Designing a nanobody against ribosomal protein bS6

The target is bacterial small ribosomal subunit protein bS6: MIYTEYETIYILKPEVPEDIVRTLNEKVDGIIGRYEGHILIRDDWGKRKLAYPIQKNSKGHYLYVNYLGPSDLVLEVERNLRIEENLLRFLTVKLSEDVDVETKQQEAKERIARKAQAAAERESDDDYDDDLDDMDMDDDG

The starting nanobody, numbered sequentially along its chain, is: QVQLQESGGGLVQAGGSLRLSCAASGNLRLLLSMGWYRQAPGKEREFVAAIALFGSTKYADSVKGRFTISRDNAKNTVYLQMNSLKPEDTAVYYCASKSKKYWGQGTQVTVSS

Predicted structure:
Amino acid sequence: MIYTEYETIYILKPEVPEDIVRTLNEKVDGIIGRYEGHILIRDDWGKRKLAYPIQKNSKGHYLYVNYLGPSDLVLEVERNLRIEENLLRFLTVKLSEDVDVETKQQEAKERIARKAQAAAERESDDDYDDDLDDMDMDDDG
Amino acid sequence: QVQLQESGGGLVQAGGSLRLSCAASGNLRLLLSMGWYRQAPGKEREFVAAIALFGSTKYADSVKGRFTISRDNAKNTVYLQMNSLKPEDTAVYYCASKSKKYWGQGTQVTVSS
């Protein structure tokens, strides 16, 4: 099997209960497993401002998964996201083609370790928001 | 930590084009919203353009229709395509994060008449 590296970011309505979020995450992870894919990193980016309101929501709950698999895996993940009633948007990015699974798994472990080391450095909420508000304002700092 | 690195500046004749790049690196794979700013000598830094993760954009009126911001999420890189350049576009161009906490070192763009 030829493995390609992807990441999918999916955004849920901000008021969706955590156990519903978990159920959707488990569905996505289950699809990846059924296609003999490999999850490298799963992150919850939390609630972030959107660039534009979507279905009258100004924020969304951003979820991230980095994974390896065949291209038909991506089609199935996206098909399931499109029919999800709680979904606002999703985006899949192809990162690398024809990858070595063990090499990518080791790189992911190292990235997780560096992220854990940096956890004490709290990022501004504005650096992790997806809106464009205030970017066109003068900065006195 | 986030590091931003601009490239692509230079000297160009009026009416010409340049493409600037801003490569981002750090403890997160992707930054969400990113922007371009510029500062001419003796003037305040001004907003040029901004882009969100899913591609929504905002432009300063002075560049709208001439400049295009874009991003390549696989490379964690943001671009500024500058067309129909004017001497008034001469400045050091900076990329910055949403909060303006992180800035690149800047790249000089000089437009000669």
């Amino acid at each position: 099997m030829i493995y390609t590296e992807y990441e999918t970011i999916y955004i849920l309505k901000p008021e969706v209960p955590e156990d519903i979020v978990r159920t959707l995450n488990e569905k996505v992870d289950g699809i990846i497993g059924r296609y003999e894919g490999h999850i490298l990193i799963r992150d919850d980016w939390g609630k972030r401002k959107l660039a534009y309101p979507i279905q009258k929501n100004s924020k969304g709950h951003y979820l991230y998964v980095n994974y390896l698999g065949p291209s038909d895996l991506v089609l199935e993940v996206e098909r399931n996201l499109r029919i999800e009633e709680n979904l606002l948007r999703f985006l899949t990015v192809k990162l690398s083609e024809d990858v070595d699974v063990e090499t990518k798994q080791q790189e992911a472990k190292e990235r997780i370790a560096r992220k854990a080391q940096a956890a004490a450095e709290r990022e501004s909420d504005d650096d992790y928001d997806d809106d464009l508000d205030d970017m066109d304002m003068d900065d006195d700092g | 930590q986030v590091q931003l690195q601009e490239s692509g500046g230079g000297l160009v004749q009026a009416g010409g084009s340049l493409r600037l790049s801003c490569a981002a690196s750090g403890n997160l794979r992707l930054l969400l919203s990113m922007g371009w700013y510029r500062q001419a000598p003796g003037k305040e830094r001004e907003f040029v353009a901004a882009i969100a993760l899913f591609g929504s954009t905002k432009y300063a009126d002075s560049v709208k229709g001439r400049f295009t911001i874009s991003r390549d999420n696989a490379k964690n890189t943001v671009y500024l395509q500058m067309n129909s350049l004017k001497p008034e576009d001469t400045a050091v161009y900076y990329c910055a994060s949403k909060s303006k906490k992180y800035w690149g070192q800047g790249t000089q763009v000089t437009v000669s008449s």

All structures here are computed rather than measured, so every effect on binding should be read as a prediction.

Problem. The first step makes the edit L32Y in the binder's CDR1. How does it compare with the parent, the best design so far?

Solution. It ranks worse and is dropped. Leu32 rests against the target's Trp45, Tyr128, Asp129 and Asp130. Tyrosine keeps the first three and reaches Asp127, but loses Asp130. Elsewhere, the binder's Tyr37, Lys100 and Tyr102 each give up an interaction with the target's acidic tail, so the larger ring may disturb how that tail lies.

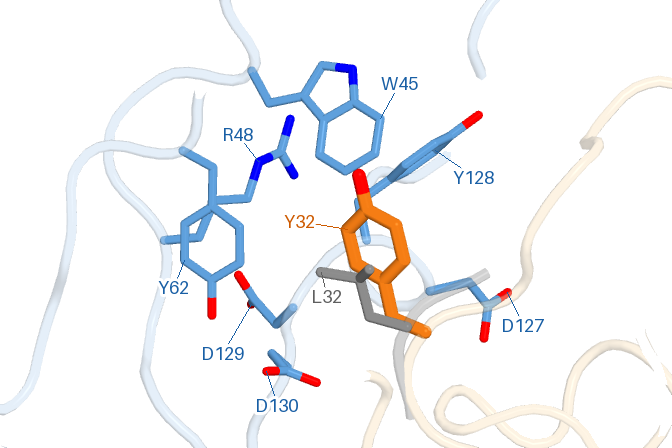
L32Y is shown with the old side chain in gray, the new one in orange and target residues, including Trp45, Tyr128 and Asp130, in blue. Here and below, any dashes link polar atoms that lie close in one sampled model; some don't hold up in repeat predictions, and the text doesn't count them.

Problem. What does A50M, in CDR2, do to the parent?

Solution. It underperforms badly in silico, and the parent stays. Ala50 touches the target's Met135 with just a methyl group. With methionine, the complex cannot be modelled reliably, so its new contacts are unknown. A plausible reading is that the longer side chain takes up room that Met135 needs.

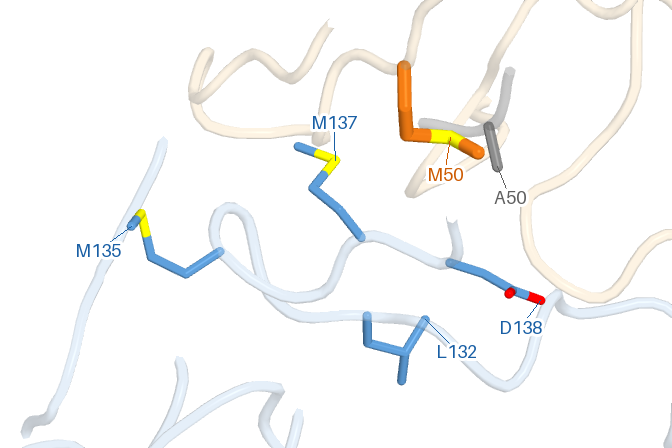
A50M is shown with the target's Leu132, Met135 and Met137.

Problem. In CDR3, K98L exchanges a positive side chain for a hydrophobic one. What follows?

Solution. The variant is predicted to bind more weakly and is set aside. Lys98 lies among the target's Asp126, Asp127, Asp131 and Met135, forming a salt bridge with Asp131 and a hydrogen bond to the Asp133 backbone. Leucine touches Asp129, Asp134 and Met135 but makes neither bond, and the binder's Ser33 also loses its hold on the tail's backbone. A new salt bridge from the binder's Lys58 to Asp133 apparently cannot compensate. So acidic a neighborhood probably suits a positive charge.

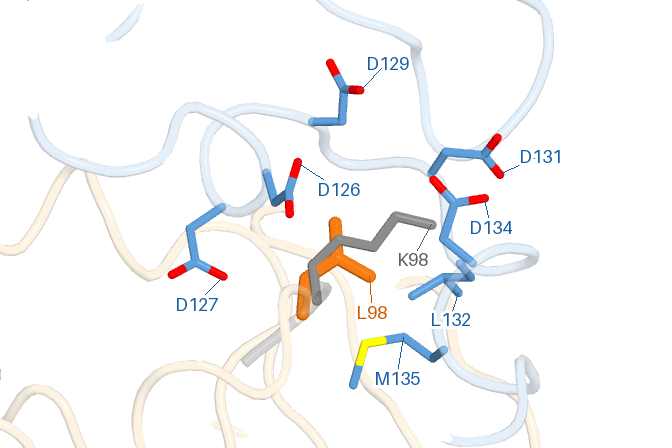
K98L is shown with the target's Asp127, Asp131 and Met135.

Problem. How does the design fare with F54G in CDR2?

Solution. It is far inferior by the score, so Phe54 stays. In the parent, this ring sits against Ile11, Arg89, Phe90 and Leu91 on the target's strands, a largely hydrophobic patch. The glycine variant yields no trustworthy binding arrangement. Removing the side chain presumably takes away an anchor, and it may also loosen the loop.

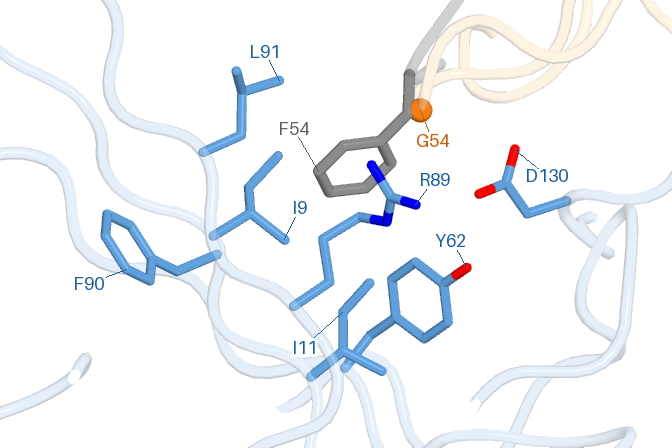
F54G is shown with the target's Ile11, Arg89, Phe90 and Leu91.

Problem. F54T puts a small, branched side chain at the same position. What is the result?

Solution. This edit is computed to be strongly unfavorable and is discarded. The binder's placement is too uncertain to assign contacts. Threonine is short and partly polar, and it probably cannot cover the surface that phenylalanine spans from the target's Ile11 to Leu91.

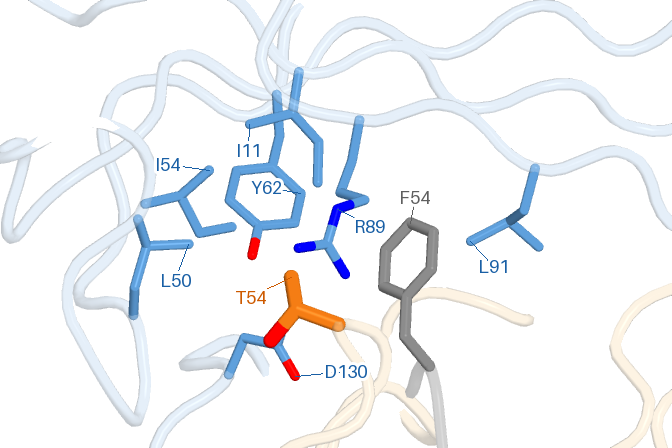
F54T is shown with the target's Ile11, Arg89 and Leu91.

Problem. Back in CDR1, how does R29F compare with the parent?

Solution. It ranks worse and is not kept. Arg29 forms a salt bridge with the target's Glu7 and lies alongside its Arg111. Phenylalanine instead meets Trp45, Tyr64 and Lys115, while the binder's Ser33 and Lys58 lose hydrogen bonds to the backbone of Asp130 and Leu132, respectively. The new aromatic contacts seem not to repay the loss of the charge pair and these bonds.

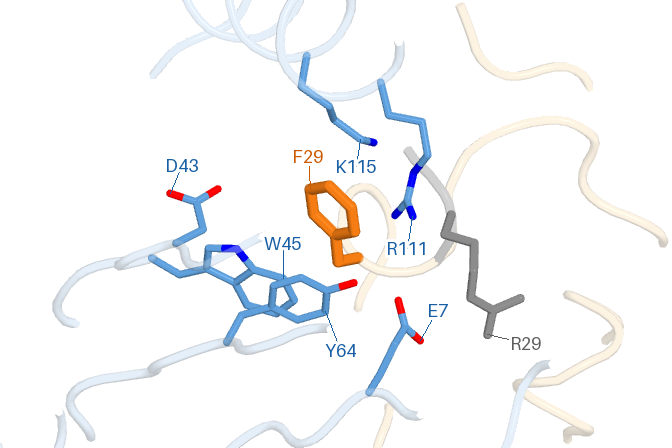
R29F is shown with the target's Glu7, Trp45 and Tyr64, with the old binder laid onto the new pose.

Problem. R29N makes that position polar but neutral. What does the model predict?

Solution. Binding is predicted to be weaker, and Arg29 remains. Asparagine touches only the target's Trp45, leaving Glu7 without its salt bridge, and the binder's Tyr37 no longer rests against Met135. Both replacements at position 29 give up the same charge pair, which suggests that arginine's reach and positive charge matter here.

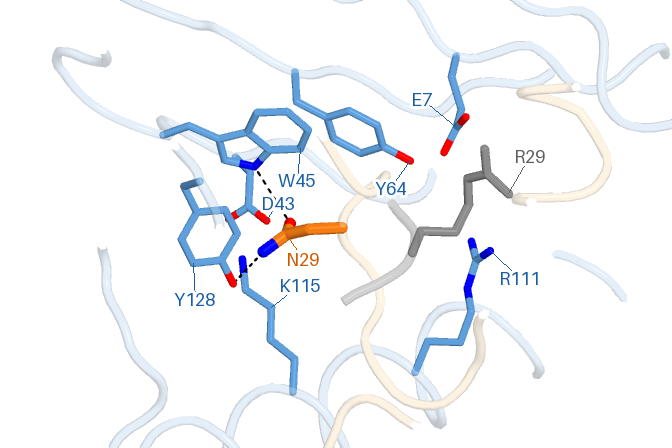
R29N is shown with the target's Glu7, Trp45 and Arg111.

Problem. What happens when F54D brings a negative charge into CDR2?

Solution. The design underperforms by a wide margin in silico and is dropped. No dependable model of the complex emerges. Aspartate could in principle pair with the target's Arg89, but Phe54 also contacts Ile11, Phe90 and Leu91. A short, charged group is probably a poor substitute against those nonpolar neighbors.

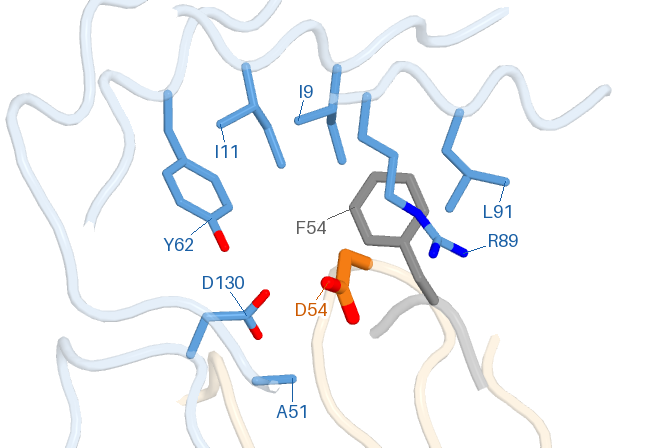
F54D is shown with the target's Ile11, Arg89 and Leu91.

Problem. A52V adds two methyl groups to a CDR2 side chain. What is their effect?

Solution. The edit is computed to be very unfavorable, and the parent stands. Ala52 fits against the target's Asp130 and Leu132. Valine keeps Leu132 and trades Asp130 for Ala51, and the binder shifts on the target. The salt bridge from the binder's Arg29 to Glu7 disappears, as does Ser33's hydrogen bond to the Asp130 backbone. The space seems too tight for a branched side chain.

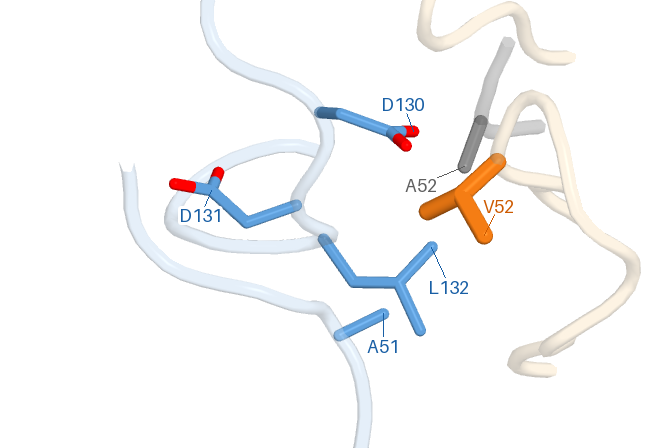
A52V is shown with the target's Ala51, Asp130 and Leu132.

Problem. S33T adds one methyl group in CDR1. How does it fare?

Solution. It outperforms the parent in silico and takes its place. Ser33 hydrogen-bonds to the backbone of the target's Asp130 and Asp131. Threonine preserves both bonds, adds a backbone-to-backbone hydrogen bond with Asp129, and nestles against Asp130 and Met135. The binder's Ala52 and Lys58 lose some of their grip on the tail, but the balance is favorable. Threonine's branch likely fills a little space and steadies the local backbone while the hydroxyl continues its work.

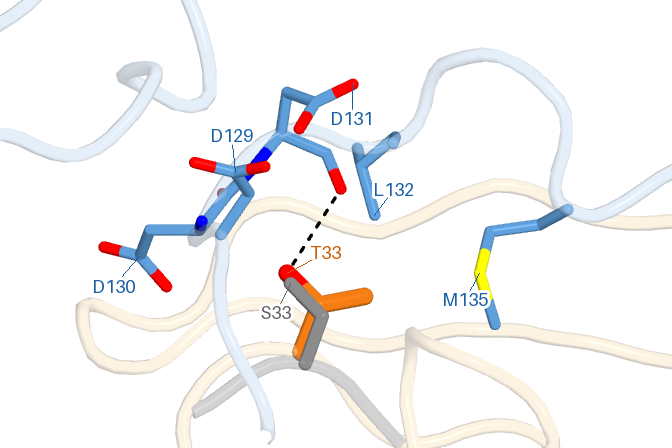
S33T is shown with the target's Asp129, Asp130, Asp131 and Met135.

Problem. With Thr33 in the parent, the next step is S56L in CDR2. What comes of it?

Solution. It ranks much worse and is rejected. Ser56 only grazes the target's Ala51, Tyr52 and Leu132, whereas leucine presses against all three. Meanwhile, the binder's Thr33 loses its backbone bond with Asp129 and its close fit against Asp130, though it gains another hydrogen bond to Asp130. The added bulk may nudge the tail out of position, so more contact at one site need not improve the whole.

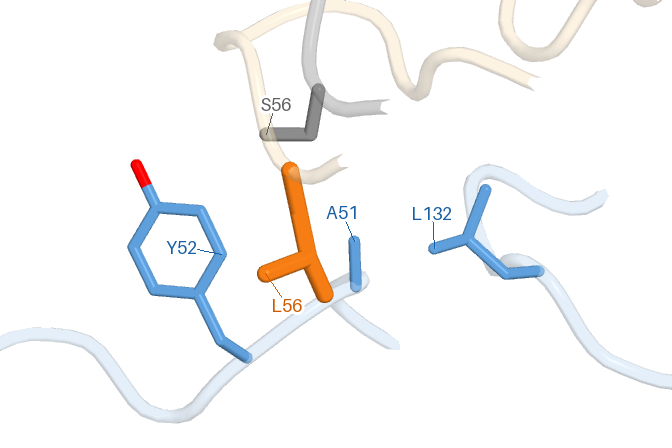
S56L is shown with the target's Ala51, Tyr52 and Leu132.

Problem. F54Y adds a hydroxyl to the CDR2 ring. How does the variant compare?

Solution. It is predicted to bind far more weakly, and Phe54 is retained. Tyrosine still meets the target's Ile11, Arg89 and Leu91, but loses Phe90, and the binder's Thr33 loses its backbone bond with Asp129. These modest changes do not fully explain so large a drop. The patch may have no room, or no bonding partner, for a polar tip.

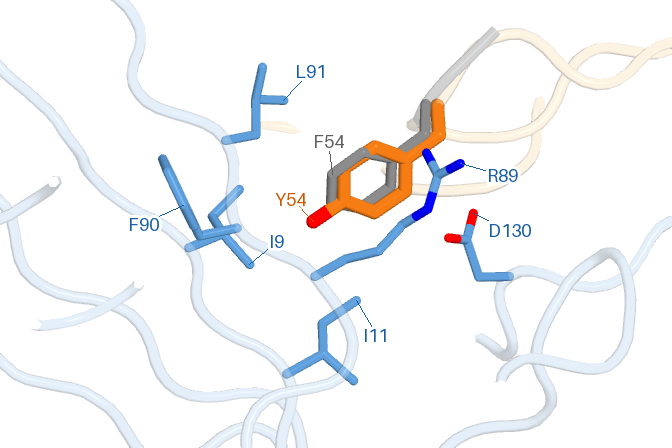
F54Y is shown with the target's Ile11, Arg89, Phe90 and Leu91.

Problem. What does L32A do in CDR1?

Solution. The variant is superior by the score and becomes the parent, carrying Thr33 with it. Leu32 in the outgoing parent touches the target's Trp45, Asp129 and Asp130, while alanine sits against Asp127 and Tyr128. The binder's neighboring Leu31 takes over the contact with Trp45, Ala52 regains Leu132, and Leu53 meets Ile9. The costs include a salt bridge from the binder's Lys58 to Asp136. Since tyrosine ranks worse at position 32, a small side chain probably gives the loop and tail room to settle together.

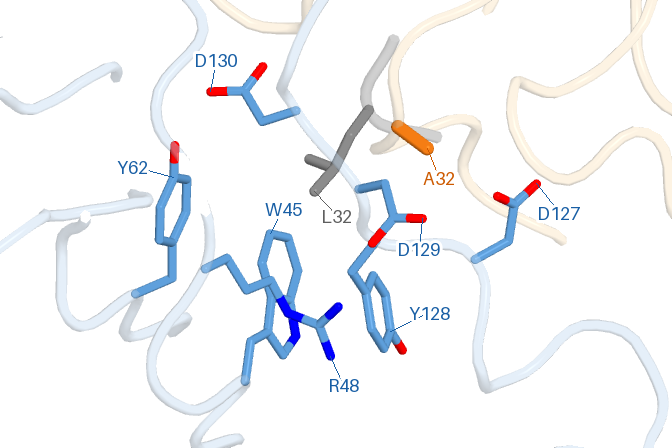
L32A is shown with the target's Trp45, Asp127 and Tyr128.

Problem. F54I swaps the CDR2 ring for a branched hydrocarbon. What is the outcome?

Solution. It underperforms the parent severely in silico and is not adopted. Phe54 now spans the target's Ile9, Ile11, Arg89, Phe90 and Leu91. Isoleucine keeps the first three and makes a backbone hydrogen bond to Asp130, but loses Phe90 and Leu91. The binder moves, gaining some tail contacts while giving up its Arg29 salt bridge to Glu7 and Leu31's contacts with Trp45 and Tyr128. Hydrophobicity alone seems insufficient, and the flat shape of the ring probably matters too.

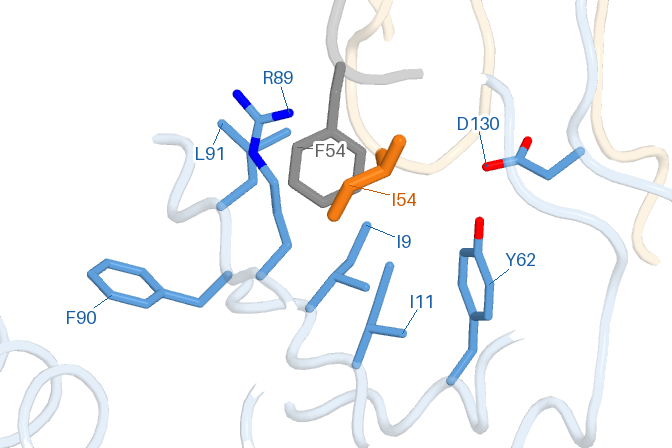
F54I is shown with the target's Ile9, Ile11, Phe90 and Leu91.

Problem. How does the design respond to K100G in CDR3?

Solution. It ranks about level with the parent, which is kept. By this step, Lys100 only brushes the target's Met135 and Met137, and glycine makes no lasting contact. Unlike Lys98, this lysine has no salt bridge to lose, which may be why it appears dispensable.

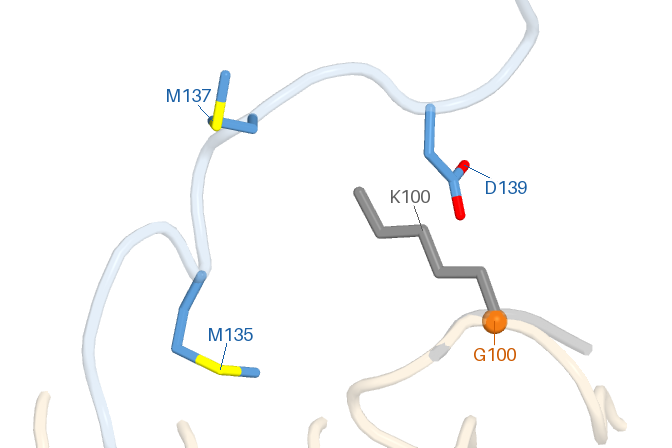
K100G is shown with the target's Met135, Met137 and Asp139.

The best design overall carries S33T and L32A. It ranks far better than the starting nanobody, and its interface is modelled with confidence.

Its sequence is: QVQLQESGGGLVQAGGSLRLSCAASGNLRLLATMGWYRQAPGKEREFVAAIALFGSTKYADSVKGRFTISRDNAKNTVYLQMNSLKPEDTAVYYCASKSKKYWGQGTQVTVSS

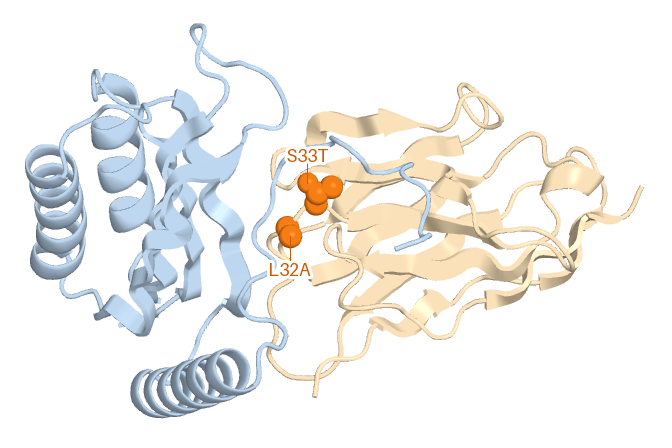
The whole final complex is shown with the target in pale blue, the binder in pale orange and the side chains that differ from the start as orange spheres.

The predictions favor a binder that holds both the target's strands and its acidic tail. On the strands, they favor phenylalanine at binder position 54, covering the target's Ile9, Ile11, Arg89, Phe90 and Leu91, with the binder's Leu53 beside it. They also favor arginine at position 29 to pair with the target's Glu7.

Along the tail, the models prefer threonine at binder position 33 to bond with the backbone from Asp129 to Asp131, and lysine at 98 to pair with Asp131. Small side chains suit the positions nearby: alanine at 32, where it lets Leu31 reach the target's Trp45, alanine at 50 and 52, and serine at 56. The binder's Lys100 appears to contribute little. The changes to avoid, by these predictions, are adding bulk at those small positions, removing the positive charge at 29 or 98, and replacing Phe54, even with a residue as similar as tyrosine.